User: What chemical problem does this site on holo-[acyl-carrier-protein] synthase from Actinomycetota pose for an antibody Fv?

The target: MSAIGLDLLEIDRLERALERRPRLAQRLFTDAERAYAASKARPAQHLAARFCAKEAVAKALRLQAWSWQDIEVVGGPDGARVVLRGGLAGLGADVDVSLTHSRGMAGAVALVR

The starting design: VH: EVQLVESGGGLVQPGGSLKLSCAASGFDDDDYLMNWVRQAPGKGLEWVARIKNELYSYDTYYADSVKDRFTISRDDSKNTAYLQMNNLKTEDTAVYYCARQEHFSPRGMSYWGQGTLVTVSS VL: QTVVTQEPSLTVSPGGTVTLTCGSSTGAITQYIGANWVQQKPGQAPRGLIGSVTNRFSGTPARFSGSLLGGKAALTLSGVQPEDEAEYYCLLLHNNLWVFGGGTKLTVL

Structure prediction before any mutation:
Amino acid sequence: MSAIGLDLLEIDRLERALERRPRLAQRLFTDAERAYAASKARPAQHLAARFCAKEAVAKALRLQAWSWQDIEVVGGPDGARVVLRGGLAGLGADVDVSLTHSRGMAGAVALVR
Amino acid sequence: EVQLVESGGGLVQPGGSLKLSCAASGFDDDDYLMNWVRQAPGKGLEWVARIKNELYSYDTYYADSVKDRFTISRDDSKNTAYLQMNNLKTEDTAVYYCARQEHFSPRGMSYWGQGTLVTVSS
Amino acid sequence: QTVVTQEPSLTVSPGGTVTLTCGSSTGAITQYIGANWVQQKPGQAPRGLIGSVTNRFSGTPARFSGSLLGGKAALTLSGVQPEDEAEYYCLLLHNNLWVFGGGTKLTVL
């Protein structure tokens, strides 16, 4: 049964939170996700898009409790995909994502197949 | 050392008001969610209210028993959460705890204060 | 409205093993529902033990473990100590609202 999740986030809201809370990025994002964002000219927009992707996936899967480390956005320049890890690996769910950002907003949609 | 300290409890007449405070110290971030949980004398724990952090626009949630009478708020510059209690009833008599909810894994109410007593009596 | 159900009381000998359970009126508890366990010793404030069904909070002794058992959340104490005598609450997060169970009074004889 297909299910859809959507999330939007102001990029500067995340950026301010990360600046105030030194360990927040480590709590929300995997090492690989942070490394990917750090390799880009504007890291905050890539982190914000990944934040939205994780939220969208959780909404689509109707998760009430989940670890931010267990939803990983993996992808190069041609597209992103989601890998469910740890406690979510057992779901066996196939989830497609699409990420975007424009001006001050980031967004993501997730589709459970 | 991390600590949550509630204050503002006391004796109040039915229909009265009180404002509780929950001061956090020793935490090096404000990426938490805060809850108020109460325990009537000789009874179990009852969740009262929750407030999210800035990333979630400080969204608030309430138990049906207190909705429209209680208001949860927070001031991150003071590391303090509040519970404004209006139109108090005798069934609101309880020890009120604040409980910090972790935003990351494991999620849940990891740190609790020692509680403040609210007595609503004629 | 969600009702969370726990055994009212259980007894265990020191060094023994006991399992407390937590059920939901809304259906089976899964690892994706926010089952938590809280300990409250007599005359004391509550203390968080386990979040996200299985994950011990910092400072929770290793003898406490969380799991799923037949559609319920379970708290297992192995090698029970006298200081484990307490009331244990289960709580679930459902649509942004926390719901507490009635608590299990554990007696260590």

Reply: The site mixes positively charged arginines with greasy leucines and aromatic rings, beside loops with exposed backbone. A binder has to cover nonpolar surface without leaving buried polar groups unpartnered. All structures and binding outcomes here are computed predictions, with no experimental measurement behind them. Numbering runs sequentially along each chain, not by an antibody scheme.

User: What happens with heavy-chain D31W and light-chain Y32T?

Reply: Predicted affinity is about unchanged, and the starting design stays. Heavy-chain Trp31 gives up the aspartate's salt bridge to target Arg27 and contact with Arg21, keeps Leu24 and reaches Leu28. Light-chain Thr32 retains the backbone hydrogen bonds to target Gln64 and Ala65 but loses Leu88. New nonpolar contact may offset the losses.

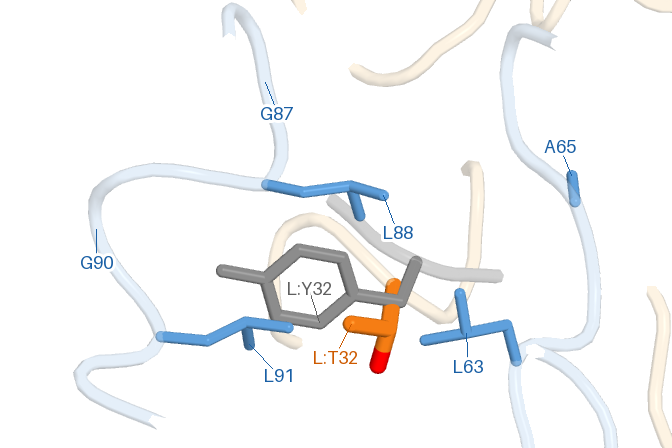
Light-chain Y32T near target Leu63, Leu88 and Leu91, with the old side chain gray, the new one orange and target residues blue. The close-ups each come from a single predicted structure, whose polar contacts are dashed; the discussion ignores those that don't recur across predictions.

User: And heavy-chain E54W with light-chain Y32V?

Reply: The modelled interaction gets far weaker. Heavy-chain Glu54 had paired with target Arg16 and Arg20, while light-chain Tyr32 lay against target Leu63, Leu88 and Leu91. The variant cannot be placed reliably, so blaming the lost charge or ring is only an inference.

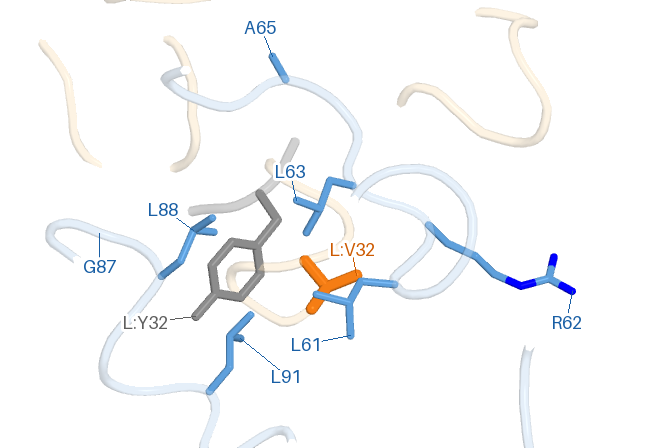
Light-chain Y32V beside target Leu63, Ala65, Leu88 and Leu91.

User: How about heavy-chain D28Q with light-chain Y32M?

Reply: Predicted affinity falls. Neutral heavy-chain Gln28 loses the salt bridge to target Arg23 and finds no lasting partner. Light-chain Met32 keeps the backbone bonds but misses target Leu88. Either loss could contribute.

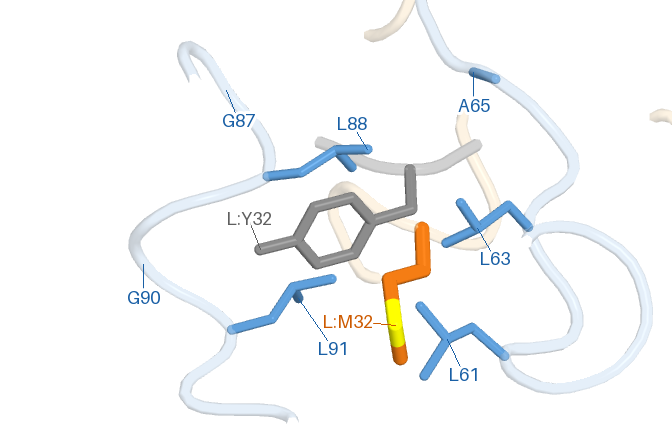
Light-chain Y32M with target Leu63, Leu88 and Leu91.

User: What do heavy-chain D30Q and S105P do?

Reply: The pair is predicted to be helpful, and both carry forward in the best design so far. Heavy-chain Gln30 only grazes target Arg21, where aspartate had bridged to Arg20 and Arg21. Heavy-chain Pro105 brushes target Trp66, Ser67 and Trp68, where serine rested on Ser67.

Those changes alone do not explain a gain, but other residues adjust. Heavy-chain Asp31 pairs with target Arg21, heavy-chain Pro106 meets target Trp66, and light-chain Tyr32 bonds to the backbone of target Gly87. Proline may also stiffen CDR-H3 in a useful shape.

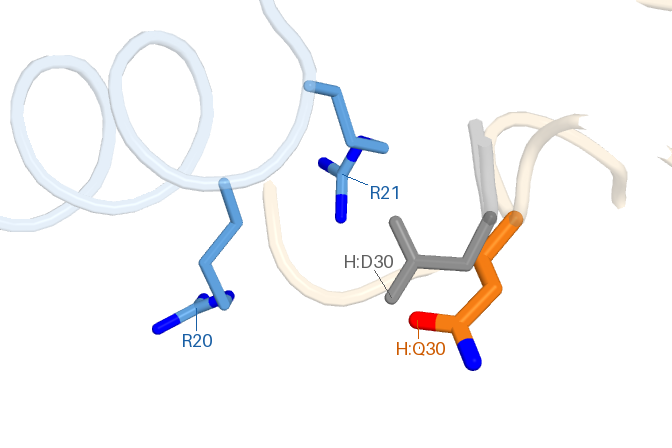
Heavy-chain D30Q next to target Arg20 and Arg21.

User: On that background, what about heavy-chain D31L and light-chain Y32V?

Reply: This is a poorer predicted binder. Heavy-chain Leu31 still touches target Arg21 and Leu24 but cannot form the salt bridges to Arg21 and Arg27. Light-chain Val32 keeps only target Leu91 and the backbone bond to Ala65, probably being too short to span the leucine patch.

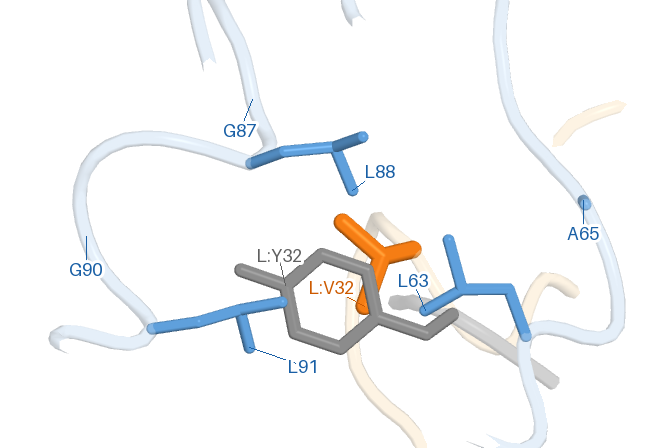
Light-chain Y32V near target Leu63, Gly87, Leu88 and Leu91.

User: Suppose the step is heavy-chain D31R with light-chain L93N?

Reply: The predicted effect is strongly negative. No dependable binding geometry emerges, though an arginine replacing heavy-chain Asp31 would plausibly repel target Arg21 and Arg27. Light-chain Leu93 had only skimmed target Gln64, and its share cannot be separated.

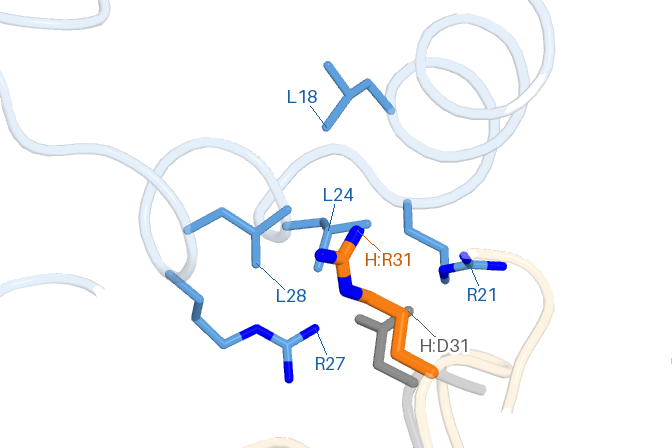
Heavy-chain D31R, overlaid on the earlier design's pose, with target Arg21, Leu24 and Arg27.

User: What about heavy-chain Y56E and P105W?

Reply: Together they are predicted to be harmless but no improvement, so neither is kept. Heavy-chain Tyr56 had contacted target Phe51 and hydrogen-bonded to Glu55, whereas glutamate puts like charges together. Heavy-chain Trp105 lies more fully against target Trp66 and Ser67 than proline does, and heavy-chain Arg107 engages target Trp66. Gains and losses may cancel.

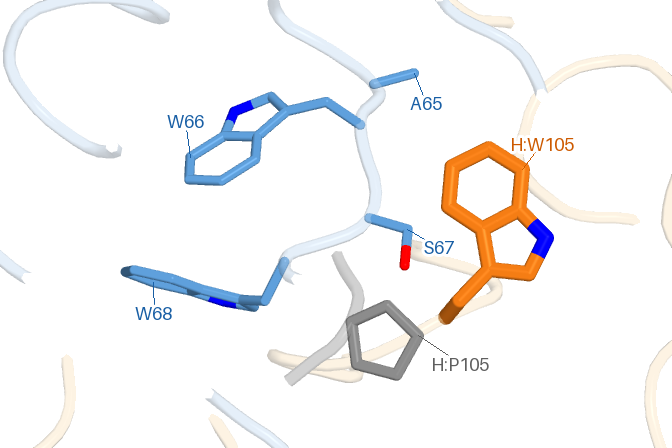
Heavy-chain P105W alongside target Trp66, Ser67 and Trp68.

User: And heavy-chain L55T with light-chain L93A?

Reply: Predicted affinity falls sharply. Heavy-chain Leu55 had nestled among target Leu14, Ala17 and Phe51, a nonpolar patch likely ill suited to a smaller, polar threonine. However, the variant's placement is uncertain, and trimming light-chain Leu93 near target Gln64 may also matter.

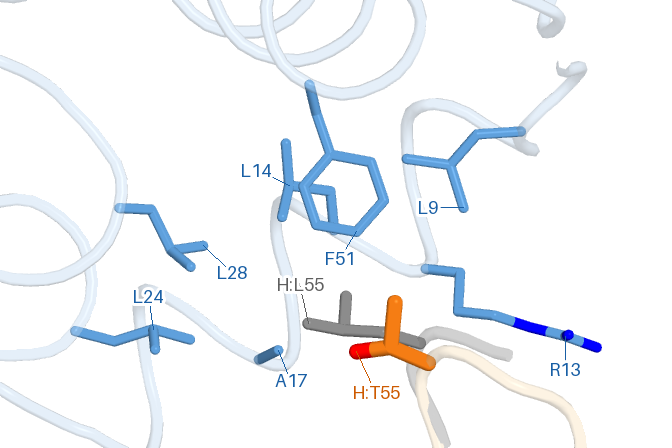
Heavy-chain L55T among target Leu14, Ala17 and Phe51.

User: How do heavy-chain F104Y and light-chain Y32G fare?

Reply: They make a much poorer predicted binder, with no trustworthy arrangement to inspect. Heavy-chain Phe104 had sat against target Leu24, Leu28 and Trp68, where an added hydroxyl might be buried without a partner. Light-chain Gly32 has no side chain to cover the target's leucines and may loosen its own loop.

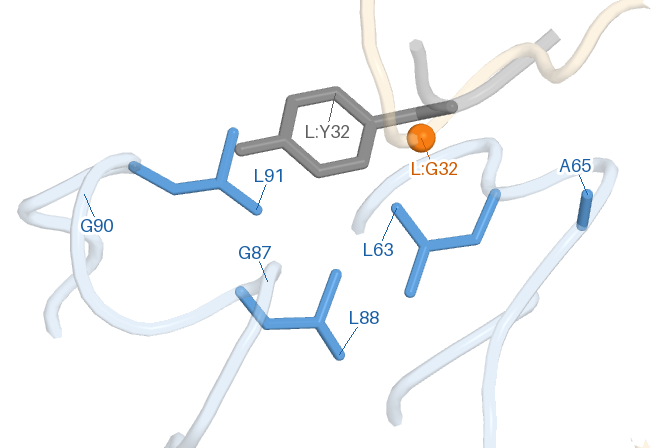
Light-chain Y32G facing target Leu63, Leu88 and Leu91.

User: What follows from heavy-chain Y56Q and H103F?

Reply: The modelled interaction gets stronger, and both replacements join the best design so far. Heavy-chain Gln56 loses target Phe51 but preserves the hydrogen bond to Glu55. Heavy-chain Phe103 trades histidine's backbone hydrogen bond to target Trp68 for packing against Leu28, Phe51 and Trp68. Heavy-chain Arg107 also engages target Trp66. Better nonpolar burial is a plausible cause, though neither replacement is tested alone.

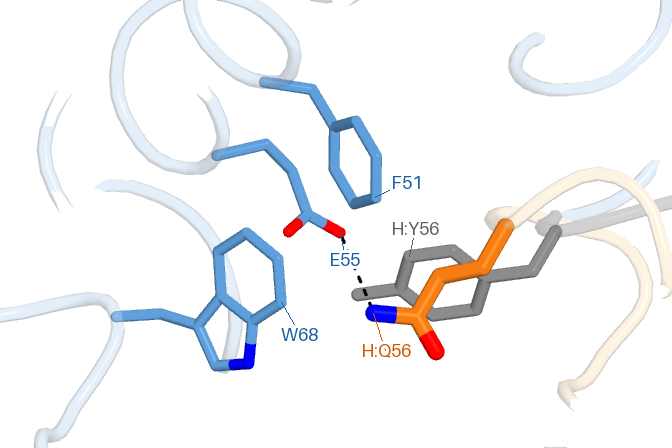
Heavy-chain Y56Q with target Phe51, Glu55 and Trp68.

User: What about heavy-chain R107E and light-chain L93F?

Reply: This step is predicted to be harmful. Heavy-chain Arg107 had leaned on target Trp66 and hydrogen-bonded to its backbone. Glutamate, shorter and lacking arginine's donors, makes no persistent contact. Light-chain Phe93 touches target Gln64, as leucine does in the best design so far.

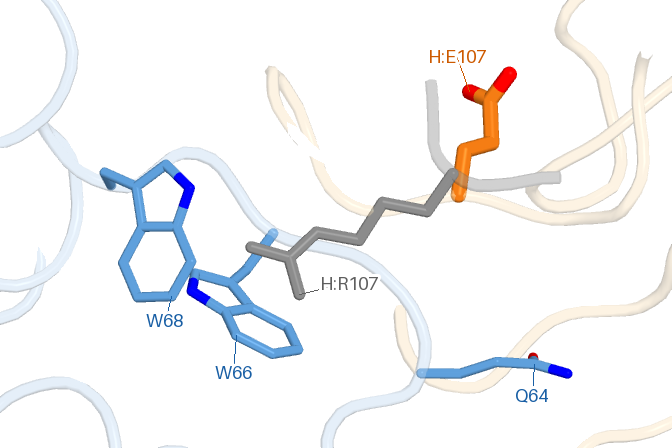
Heavy-chain R107E near target Gln64, Trp66 and Trp68.

User: And light-chain I33S with G34N?

Reply: Predicted affinity rises, and both are kept. Light-chain Ser33, like isoleucine, makes only glancing contact. Light-chain Asn34 settles against target Gln64, where glycine had merely brushed Ala65, while light-chain Leu93 eases away from target Gln64. The new side chain may help, but these modest shifts do not fully explain the gain.

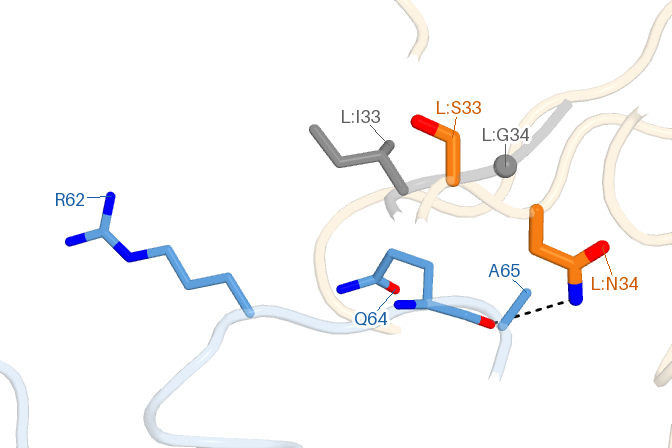
Light-chain I33S and G34N beside target Arg62, Gln64 and Ala65.

User: What does heavy-chain F104L do with light-chain L93F?

Reply: The predicted effect is negative. Heavy-chain Leu104 keeps target Arg27 and Trp68 but loses Leu24 and Leu28, suggesting that it cannot match the ring's reach. Light-chain Phe93 gains contact with target Gln64, while light-chain Tyr32 loses target Leu63 and its backbone bond to Ala65.

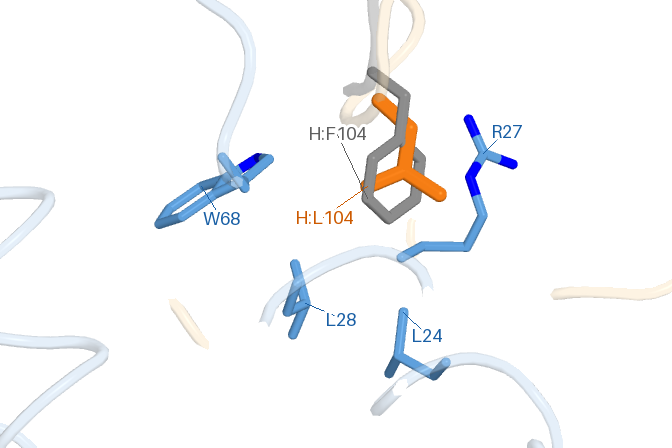
Heavy-chain F104L among target Leu24, Arg27, Leu28 and Trp68.

User: And heavy-chain F104E with light-chain N34Q?

Reply: The modelled interaction gets much weaker. Heavy-chain Glu104 forms a salt bridge with target Arg27 but abandons Leu24, Leu28 and Trp68. Light-chain Gln34 still meets target Gln64, so the likelier cause is exchanging nonpolar packing for a charge.

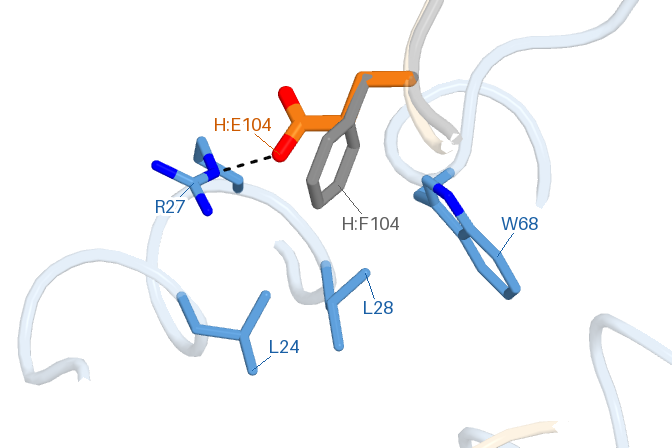
Heavy-chain F104E with target Leu24, Arg27, Leu28 and Trp68.

User: Which design ranks highest overall?

Reply: The one carrying heavy-chain D30Q, Y56Q, H103F and S105P with light-chain I33S and G34N. It is a far better predicted binder than the start.

Its sequence: VH: EVQLVESGGGLVQPGGSLKLSCAASGFDDQDYLMNWVRQAPGKGLEWVARIKNELQSYDTYYADSVKDRFTISRDDSKNTAYLQMNNLKTEDTAVYYCARQEFFPPRGMSYWGQGTLVTVSS VL: QTVVTQEPSLTVSPGGTVTLTCGSSTGAITQYSNANWVQQKPGQAPRGLIGSVTNRFSGTPARFSGSLLGGKAALTLSGVQPEDEAEYYCLLLHNNLWVFGGGTKLTVL

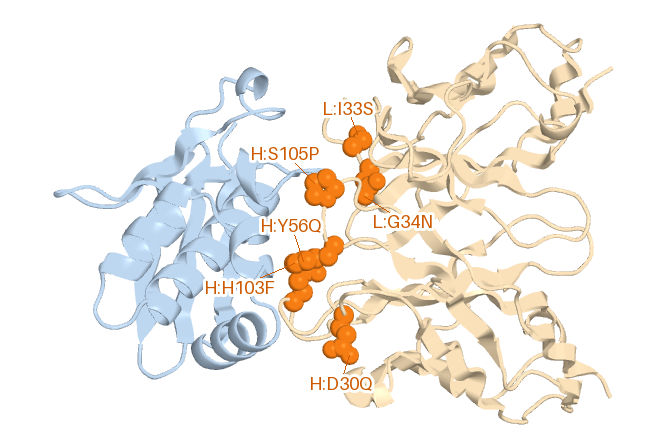
The whole final complex, with the target pale blue, the binder pale orange and side chains that differ from the start as orange spheres.

User: What does this target want from a binder?

Reply: The predictions favor a nonpolar core: heavy-chain Phe103 and Phe104 around target Leu28 and Trp68, heavy-chain Leu55 against target Leu14 and Phe51, and light-chain Tyr32 across target Leu63, Leu88 and Leu91.

Around that core, they favor acids at heavy-chain 31 and 54 facing target arginines, and a neutral hydrogen-bonding group at heavy-chain 56 for target Glu55. Heavy-chain Pro105 and Arg107 and light-chain Asn34 line the target loop from Gln64 to Ser67.

Because replacements come in pairs, individual rules remain inferences. Still, the predictions argue against shrinking the core side chains or making them more polar, and against reversing the charge at heavy-chain 31 or 107.